The target is the abasic site processing protein from Flavobacteriales.

Target sequence: MCFHFQQQKGAVAFEKKGLSGTPIKNSFNGFSHPEASVITDALPNQLSRFQWGLIPSWSKDRSIQKYTLNAKLETLQEKPSFRKNKRCLVPTDGFFEWQWQDLMGKKKQKYKIVIGQEELFMFAGLWDTWLDVATGELVYTFAVVTTEAQGIMRQIHNTKLRMPLVLTNEQEQNWLLNKVVEPFSNFEAKPVE

Starting binder sequence: NNESPAERRARLEREVRALKRDMIDQVLDELEYHGLLRPENFEAIHEEIWSLVARMVPPELSASFAAEVRAEAREELAVAMARRLAQ

Structure prediction before any mutation:
Amino acid sequence: MCFHFQQQKGAVAFEKKGLSGTPIKNSFNGFSHPEASVITDALPNQLSRFQWGLIPSWSKDRSIQKYTLNAKLETLQEKPSFRKNKRCLVPTDGFFEWQWQDLMGKKKQKYKIVIGQEELFMFAGLWDTWLDVATGELVYTFAVVTTEAQGIMRQIHNTKLRMPLVLTNEQEQNWLLNKVVEPFSNFEAKPVE
Amino acid sequence: NNESPAERRARLEREVRALKRDMIDQVLDELEYHGLLRPENFEAIHEEIWSLVARMVPPELSASFAAEVRAEAREELAVAMARRLAQ
């Protein structure tokens, strides 16, 4: 499961991909529900600022947000939280995972996972809008889509064998257009501390 | 909408049960990630899941339906926890 990613590229990198707007540069810890840059199927040529932790439009409050950082690709249609299928891309230049070094998880090695040296890539995501009736605020939120681990991620995410659904090239637009996608799986991993 | 009252009730019941299954899976995933999925926490986990589901039970559904779903959640949680703890 993905709970920590980085995005440090400036506007020039996004302009080269035909995307307008000011990107958020940060290291994003999902448990704080930070705002990150996304590209939605509704506004596919620009960056939008969405909060991590999807709050479905039918929710009465924010309590579900604790559990909606990730959405499993294999069961999206079965889950009321995700089956609206409103799609986005979540730009990143690397994400972080812990590899268990023993059976109990007492020793763990952190890795930064990339697809190339400082290369920008996209997670597949889902989004929704939620009206907070108590305040009148519209809240825009997203979840990162996950899939079965492939390649080196099978060694790194050795507990549950999951990875974010990473998209490159034409797969980015295929996702936004609700077409079948092929996950990127040829990751590089660097130990970090 | 051309839905009869009985059809509406049946649809709402299916939606609540789908949410129950959704919350069981998502809550257990989060607890497993943090190393907090333990048998002694069963009652607390059941109460958390029911709290999430109960907020979304439409008021037009009966208290007996809500009690039925709460009991279903308990039974399904027990099976799901046992399966995950055995892995």

All structures and effects described here are computed predictions, not experimental measurements.

## Trial 1: E48L

Each variant is compared with the reference, the best design so far, which at first is the starting binder. Its E48, in helix 2, lies against the target's Y67 and forms a hydrogen bond with it. True or false: the E48L variant would outperform the reference in binding the target.

Prediction: False, it would underperform by a wide margin. The variant cannot be placed on the target with confidence, so its contacts are unknown. Leucine has no side-chain group that can accept a hydrogen bond from a tyrosine hydroxyl, which may explain the loss. The reference keeps E48.

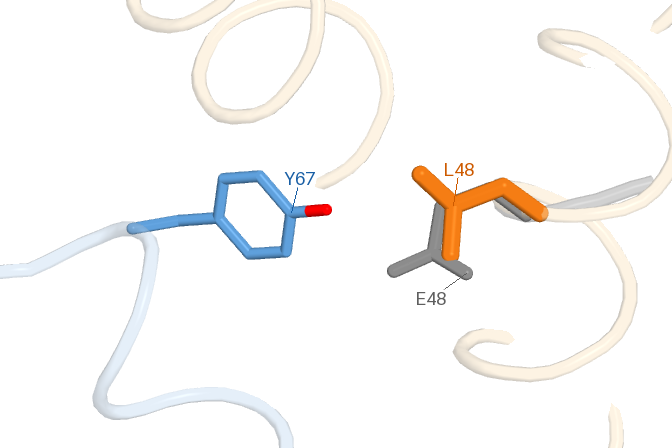
E48L beside the target's Y67, with the variant laid onto the earlier design's pose, the old side chain in gray, the new one in orange and target residues in blue. Only one of the repeated predictions is pictured each time, with dashes for its possible hydrogen bonds; some don't hold up in repeat predictions, and the text doesn't count them.

## Trial 2: Y33F

The binder's Y33, in helix 1, rests against the target's F3 and F31. Is the Y33F variant a poorer binder than the reference?

Prediction: No, it is about equivalent. F33 keeps both aromatic neighbours and also reaches the target's M1, while the binder's D29 loses touch with M1. The ring appears to do the work here, with little help from the hydroxyl. The reference is unchanged.

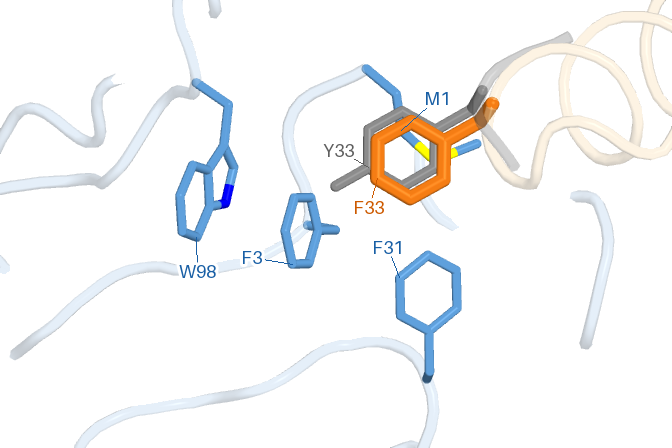
Y33F with the target's M1, F3, F31 and W98.

## Trial 3: E15A/R55Y

The binder's E15, in helix 1, only grazes the target's R83. R55, in helix 2, forms a salt bridge with the target's D61, a hydrogen bond with S63 and a backbone hydrogen bond with K60. Choose one label for E15A/R55Y: beneficial, detrimental or neutral.

Prediction: Strongly detrimental. No reliable bound arrangement emerges. R55Y is the likelier cause, since tyrosine cannot replace the positive charge facing D61, but the two mutations are not tested separately. Neither is kept.

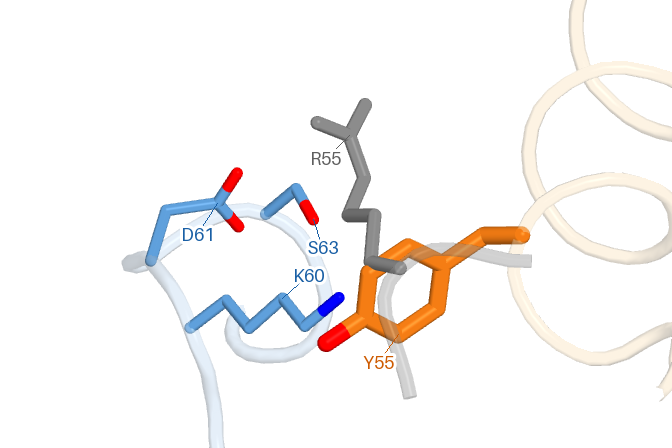
R55Y with the target's K60, D61 and S63.

## Trial 4: L19V

The binder's L19, in helix 1, makes a hydrophobic contact with the target's W58. True or false: L19V would improve on the reference.

Prediction: False, it would bind far less well. Where the variant sits on the target is uncertain. Valine is also hydrophobic, but it is shorter and less favorable in a helix, so it may fail to fill the space beside W58. L19 stays.

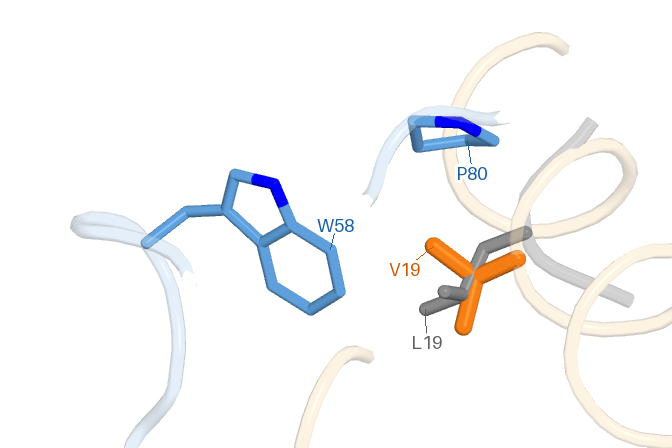
L19V with the target's W58 and P80.

## Trial 5: E30Y

The binder's E30, in helix 1, lies against the target's Y67. Is the E30Y variant a poorer binder than the reference?

Prediction: No, it is a far better binder. Y30 keeps the contact with Y67 and adds the target's F31 and K66, although the binder's R55 loses its backbone hydrogen bond with K60. Aromatic rings and the hydrocarbon stem of a lysine probably suit a broad tyrosine ring better than a carboxylate, which is costly to take out of water. The E30Y variant becomes the reference.

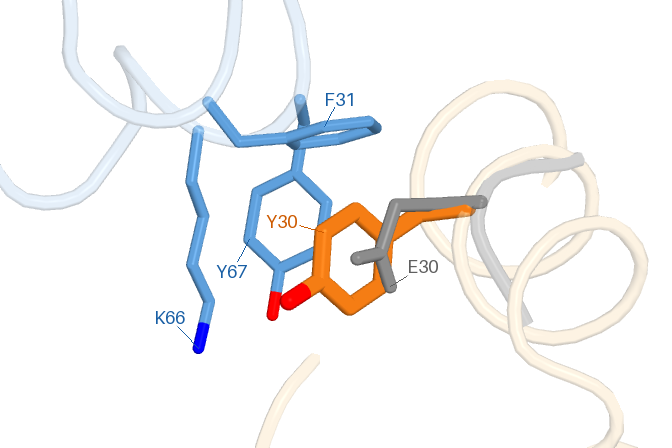
E30Y with the target's F31, K66 and Y67.

## Trial 6: L19F

The binder's L19 sits against the target's W58. Is L19F beneficial, detrimental or neutral?

Prediction: Detrimental. F19 touches the target's I64 and P80 as well as W58, but the binder's M56 loses contact with the target's K60. The larger ring may crowd the site and shift its neighbours. With valine also faring poorly, this position seems to need the size and shape of leucine, which is retained.

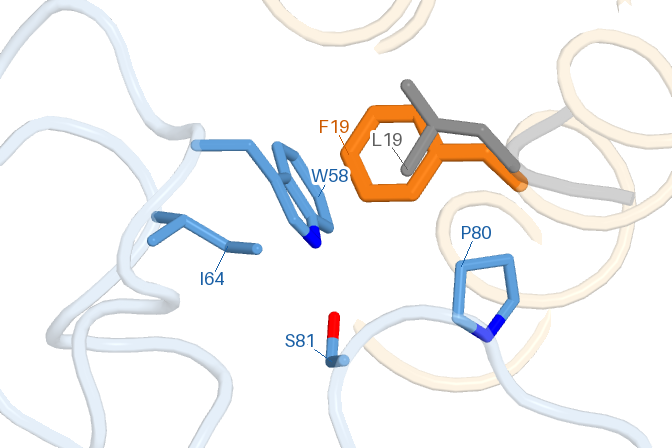
L19F with the target's W58, I64, P80 and S81.

## Trial 7: Q26N

The binder's Q26, in helix 1, touches the target's F82. True or false: the Q26N variant would bind more tightly than the reference.

Prediction: False, it would bind less tightly. N26 gives up F82, contacts the target's Y67 and forms a hydrogen bond with K79, and the binder's R55 regains its backbone bond with K60. These gains do not account for a decline. Perhaps the shorter side chain holds its amide at a less useful depth, and asparagine is also a poorer helix former. Q26 stays.

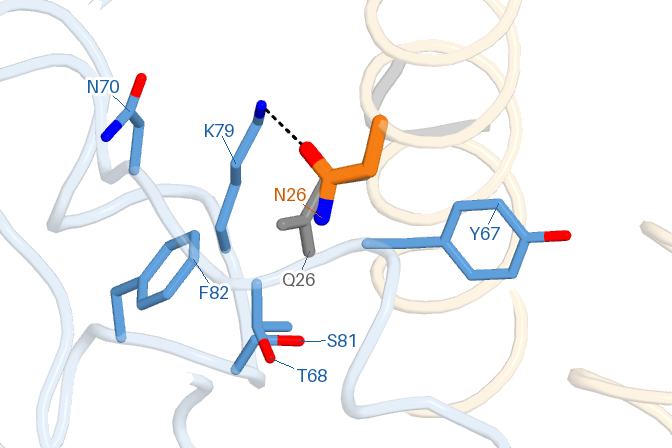
Q26N with the target's Y67, T68, N70, K79, S81 and F82.

## Trial 8: L31V

The binder's L31, in helix 1, has no lasting contact with the target. Does L31V make a poorer binder than the reference?

Prediction: No, it makes a better one. V31 stays clear of the target too, and the only change at the interface is that the binder's R84 comes near the target's K160, a pairing of like charges. The contacts do not explain the gain, though altered packing within the binder is a possibility. The reference now carries E30Y/L31V.

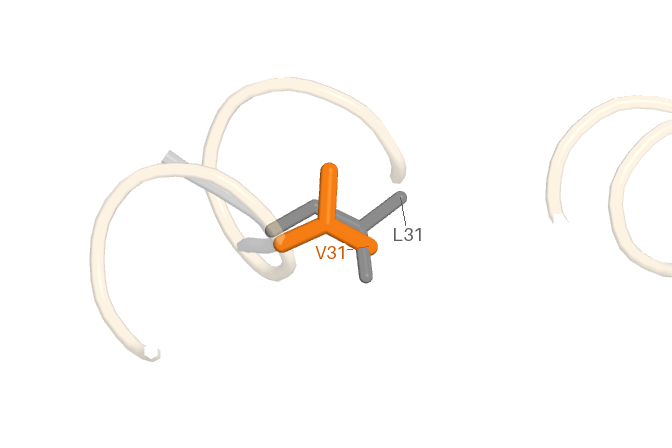
L31V, with no target residue close enough to be drawn.

## Trial 9: Q26L/E32H

In helix 1 of the binder, Q26 touches the target's F82, while E32 lies along the target's K160 and forms a salt bridge with it. Which label fits Q26L/E32H: beneficial, detrimental or neutral?

Prediction: Detrimental, and markedly so. Neither L26 nor H32 holds a consistent contact with the target. The pair removes both a polar amide and a negative charge, and either loss could be responsible. Both mutations are discarded.

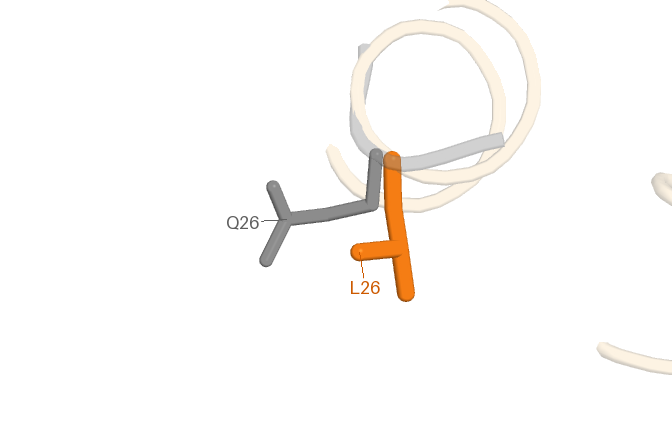
Q26L, with the old binder laid onto the new pose and no target residue close enough to be drawn.

## Trial 10: L52T

The binder's L52, in helix 2, rests against the target's S63 and Y67. True or false: the L52T variant would outperform the reference.

Prediction: False, it would underperform. T52 only brushes Y67. The binder's M23 and Q26 gain contact with that tyrosine, and E48 gains a salt bridge with the target's K66, yet these are not enough. Threonine is polar and branched next to the backbone, which may suit this helical position poorly. The reference keeps L52.

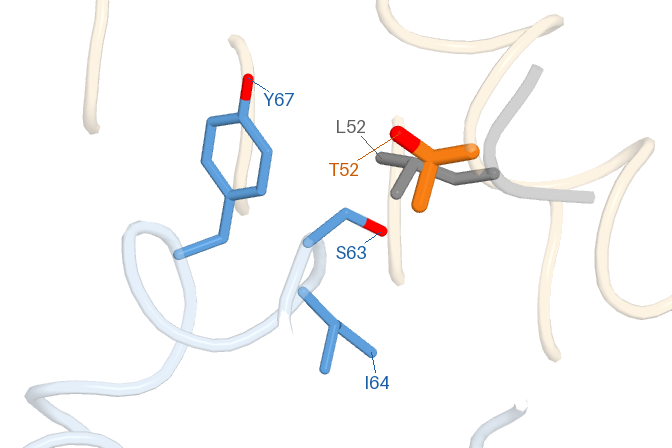
L52T with the target's S63, I64 and Y67.

## Trial 11: L19F/E32N

The binder's L19 contacts the target's W58, and its E32 pairs with the target's K160. Is the L19F/E32N variant a poorer binder than the reference?

Prediction: Yes, a much poorer one. F19 again reaches W58, I64 and P80, and the binder's M56 again loses K60, while Q26 gains contact with the target's Y67. N32 is left at the fringe of K160 with no salt bridge. L19F alone does less harm in trial 6, which suggests that E32N adds to the damage, although the reference has changed since then. Neither mutation is kept.

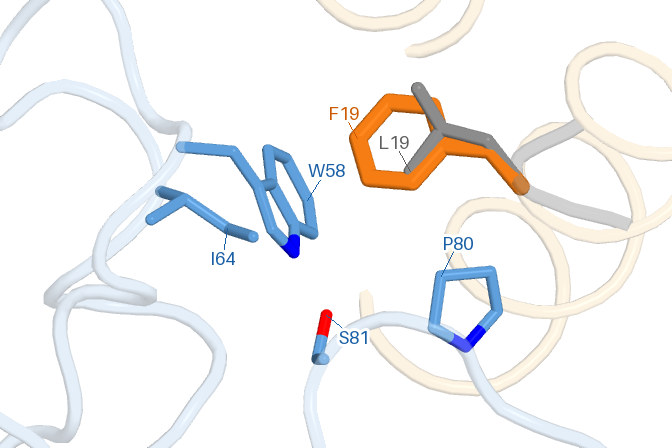
L19F with the target's W58, I64, P80 and S81.

## Trial 12: E48Y/Q87I

The binder's E48 lies against the target's Y67 and is hydrogen-bonded to it. Q87, at the binder's C-terminus, forms a hydrogen bond with the target's K160. Choose one label for E48Y/Q87I: beneficial, detrimental or neutral.

Prediction: Severely detrimental. The modelling yields no trustworthy complex. The result resembles that of E48L, which is consistent with a need for glutamate beside Y67, but Q87I also removes a polar side chain and may share the blame. The reference stands.

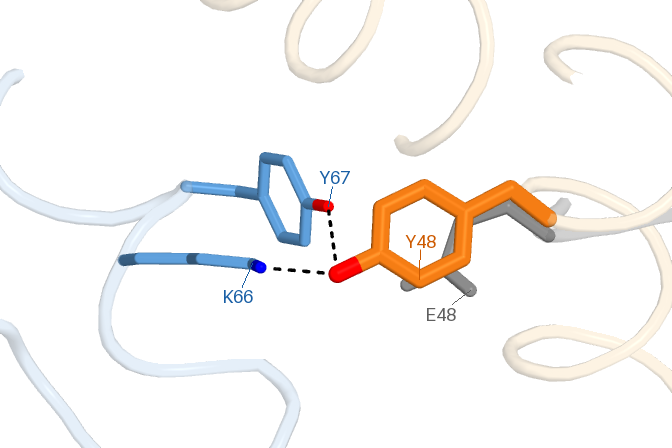
E48Y with the target's K66 and Y67.

## Trial 13: E32K

The binder's E32 runs alongside the target's K160 and forms a salt bridge with it. True or false: E32K would strengthen binding relative to the reference.

Prediction: False, it would weaken it. K32 still touches K160, but the salt bridge is gone and positive charge now faces positive charge. This single mutation points to the value of an acid here, in agreement with the paired trials containing H32 and N32. E32 stays.

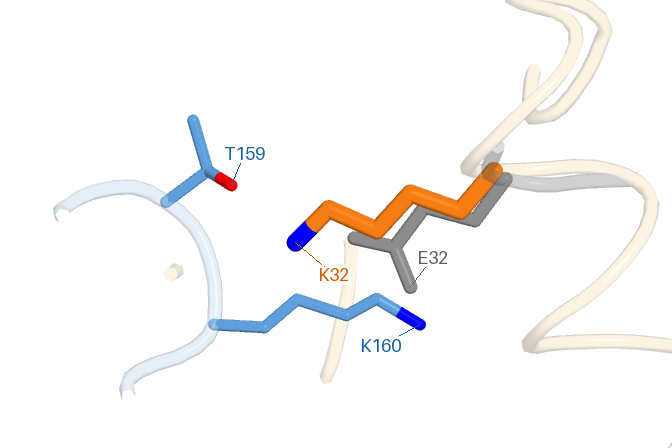
E32K with the target's T159 and K160.

## Trial 14: A18E

The binder's A18, in helix 1, sits against the target's P80. Is the A18E variant a poorer binder than the reference?

Prediction: Yes, it is poorer. E18 keeps the contact with P80 and adds a salt bridge with the target's R83, so the contacts alone do not explain the result. An exposed salt bridge often gains little, and it may not repay the cost of holding a carboxylate against the proline and near the target's E78. A18 is retained.

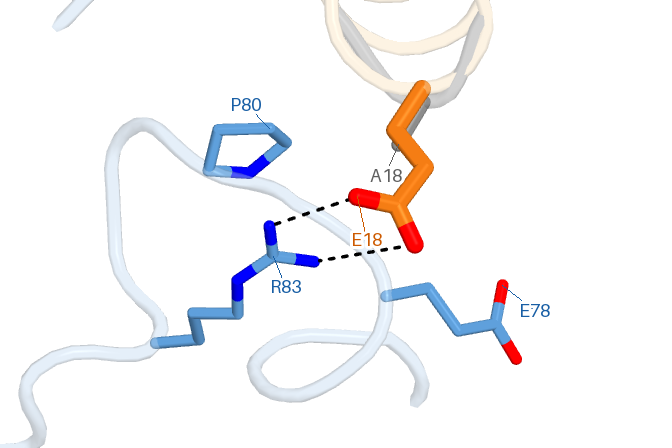
A18E with the target's E78, P80 and R83.

## Trial 15: Q26K

The binder's Q26 contacts the target's F82. Would Q26K be beneficial, detrimental or neutral?

Prediction: Strongly detrimental. K26 touches the target's Y67 and T68 as well as F82, while the binder's D25 loses its close packing with the target's K79. A positive charge is probably unwelcome in a partly enclosed site next to K79. Asparagine, lysine and leucine (the last in a pair) all fall short, suggesting that both the length and the neutral amide of glutamine matter. Q26 stays.

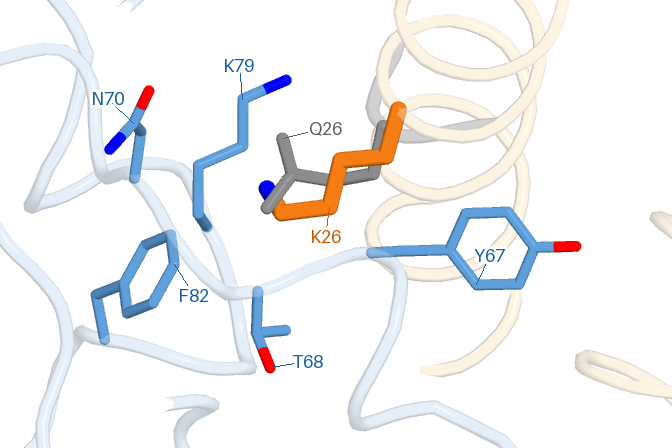
Q26K with the target's Y67, T68, N70, K79 and F82.

## Trial 16: D22E/M56E

The binder's D22, in helix 1, lies against the target's K79 and P80 and forms hydrogen bonds with the side chain and backbone of S81. M56, in helix 2, touches the target's W58 and K60. True or false: the D22E/M56E variant would outperform the reference.

Prediction: True, it would outperform it. E22 preserves the interactions of aspartate and fits more closely against S81. E56 keeps W58 and K60, adds the target's S59 and forms a hydrogen bond with the backbone of K60. The binder's Q26 also gains contact with the target's Y67 and hydrogen bonds with K79 and the backbone of N70.

The longer acid at position 22 may let helix 1 settle more favorably, and E56 offers a hydrogen-bond acceptor to a loop with exposed backbone. Neither mutation can be credited alone. Both join E30Y/L31V in the reference.

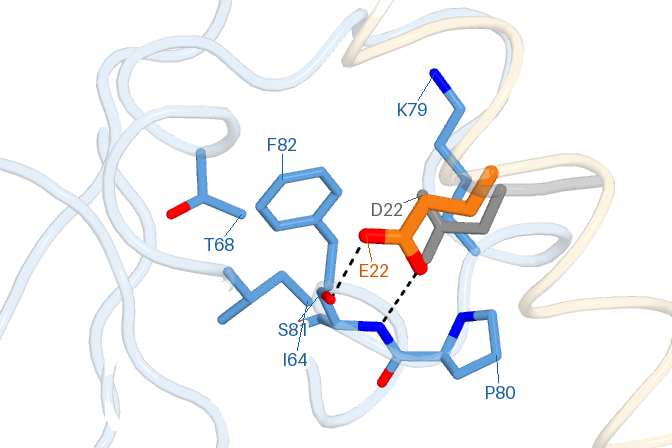
D22E with the target's I64, T68, K79, P80, S81 and F82.

## Trial 17: V27L/L52A

The binder's V27, in helix 1, touches the target's Y67, and L52 touches both Y67 and S63. Is the V27L/L52A variant a poorer binder than the reference?

Prediction: No, the two are roughly equivalent. L27 stays against Y67, whereas A52 no longer reaches the target. The binder's M23 gains contact with Y67, and R55 packs less closely with the target's D61. The larger residue at 27 may offset the smaller one at 52, or helix-friendly alanine may simply be better tolerated than threonine. The reference is unchanged.

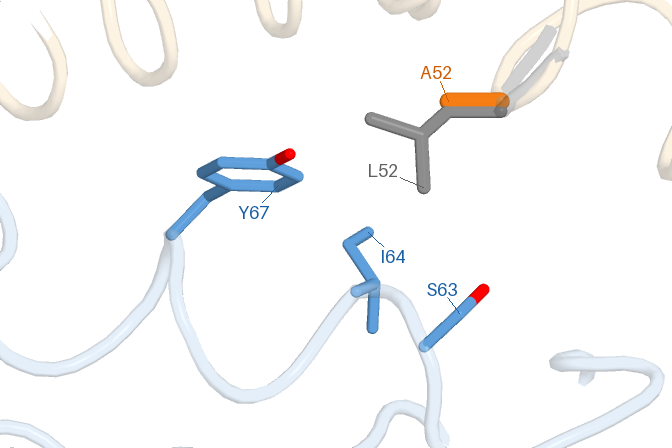
L52A with the target's S63, I64 and Y67.

## Trial 18: H34L

The binder's H34, in helix 1, rests against the target's F31. Choose one label for H34L: beneficial, detrimental or neutral.

Prediction: Neutral. L34 makes no persistent contact with the target, yet the variant fares about as well. The histidine's contact probably contributes little, perhaps because the binder's Y30 and Y33 already cover F31. The reference keeps H34.

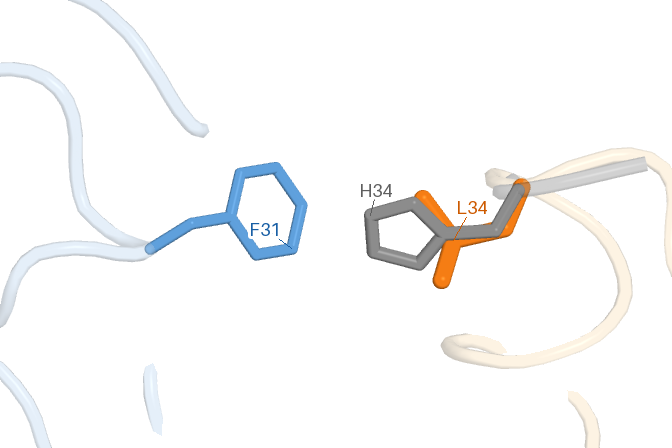
H34L with the target's F31.

## The resulting design

The best design overall is the reference from trial 16, carrying D22E/E30Y/L31V/M56E. It is predicted to bind far better than the starting binder, and its interface is modelled with confidence.

Final binder sequence: NNESPAERRARLEREVRALKREMIDQVLDYVEYHGLLRPENFEAIHEEIWSLVAREVPPELSASFAAEVRAEAREELAVAMARRLAQ

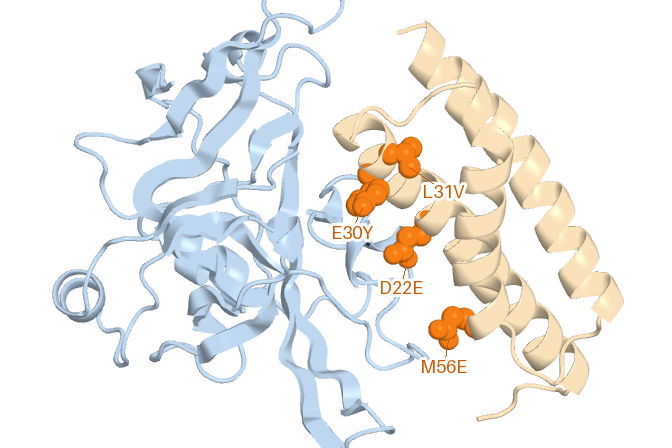
The whole final complex, with the target in pale blue, the binder in pale orange and the side chains that differ from the start as orange spheres.

## What this target wants from a binder

The predictions favor aromatic rings on helix 1 facing the target's aromatic residues. Tyrosine at binder position 30, against the target's F31, K66 and Y67, gives the clearest gain, and position 33 accepts tyrosine or phenylalanine against F3 and F31. Elsewhere, fit appears to count for more than bulk. The favored binder residues are leucine at 19 against the target's W58, alanine at 18 against P80, and glutamine at 26, which in the final model bonds with K79 and the backbone of Y67 and N70.

Around these, the predictions favor acids on the binder: E48 for the target's Y67, E32 for K160, and E22 and E56, supported only as a pair, for the loops bearing S81 and K60. The binder's D25 and D29 pair with the target's K72, and D25 also with K79, but neither is varied. Arginine at binder position 55, facing the target's D61 and S63, looks worth keeping, though it is replaced only in a pair. Valine is preferred to leucine at binder position 31 for reasons the interface does not show. Position 34 tolerates leucine, and 52 tolerates alanine when 27 is leucine.

The predictions argue against lysine at binder positions 26 and 32, where the target is already positive, and against shortening Q26, replacing E48, resizing L19, or placing glutamate at 18 or threonine at 52. Extra contacts are not enough in themselves, since F19, K26 and E18 all touch more of the target and are all predicted to bind less well.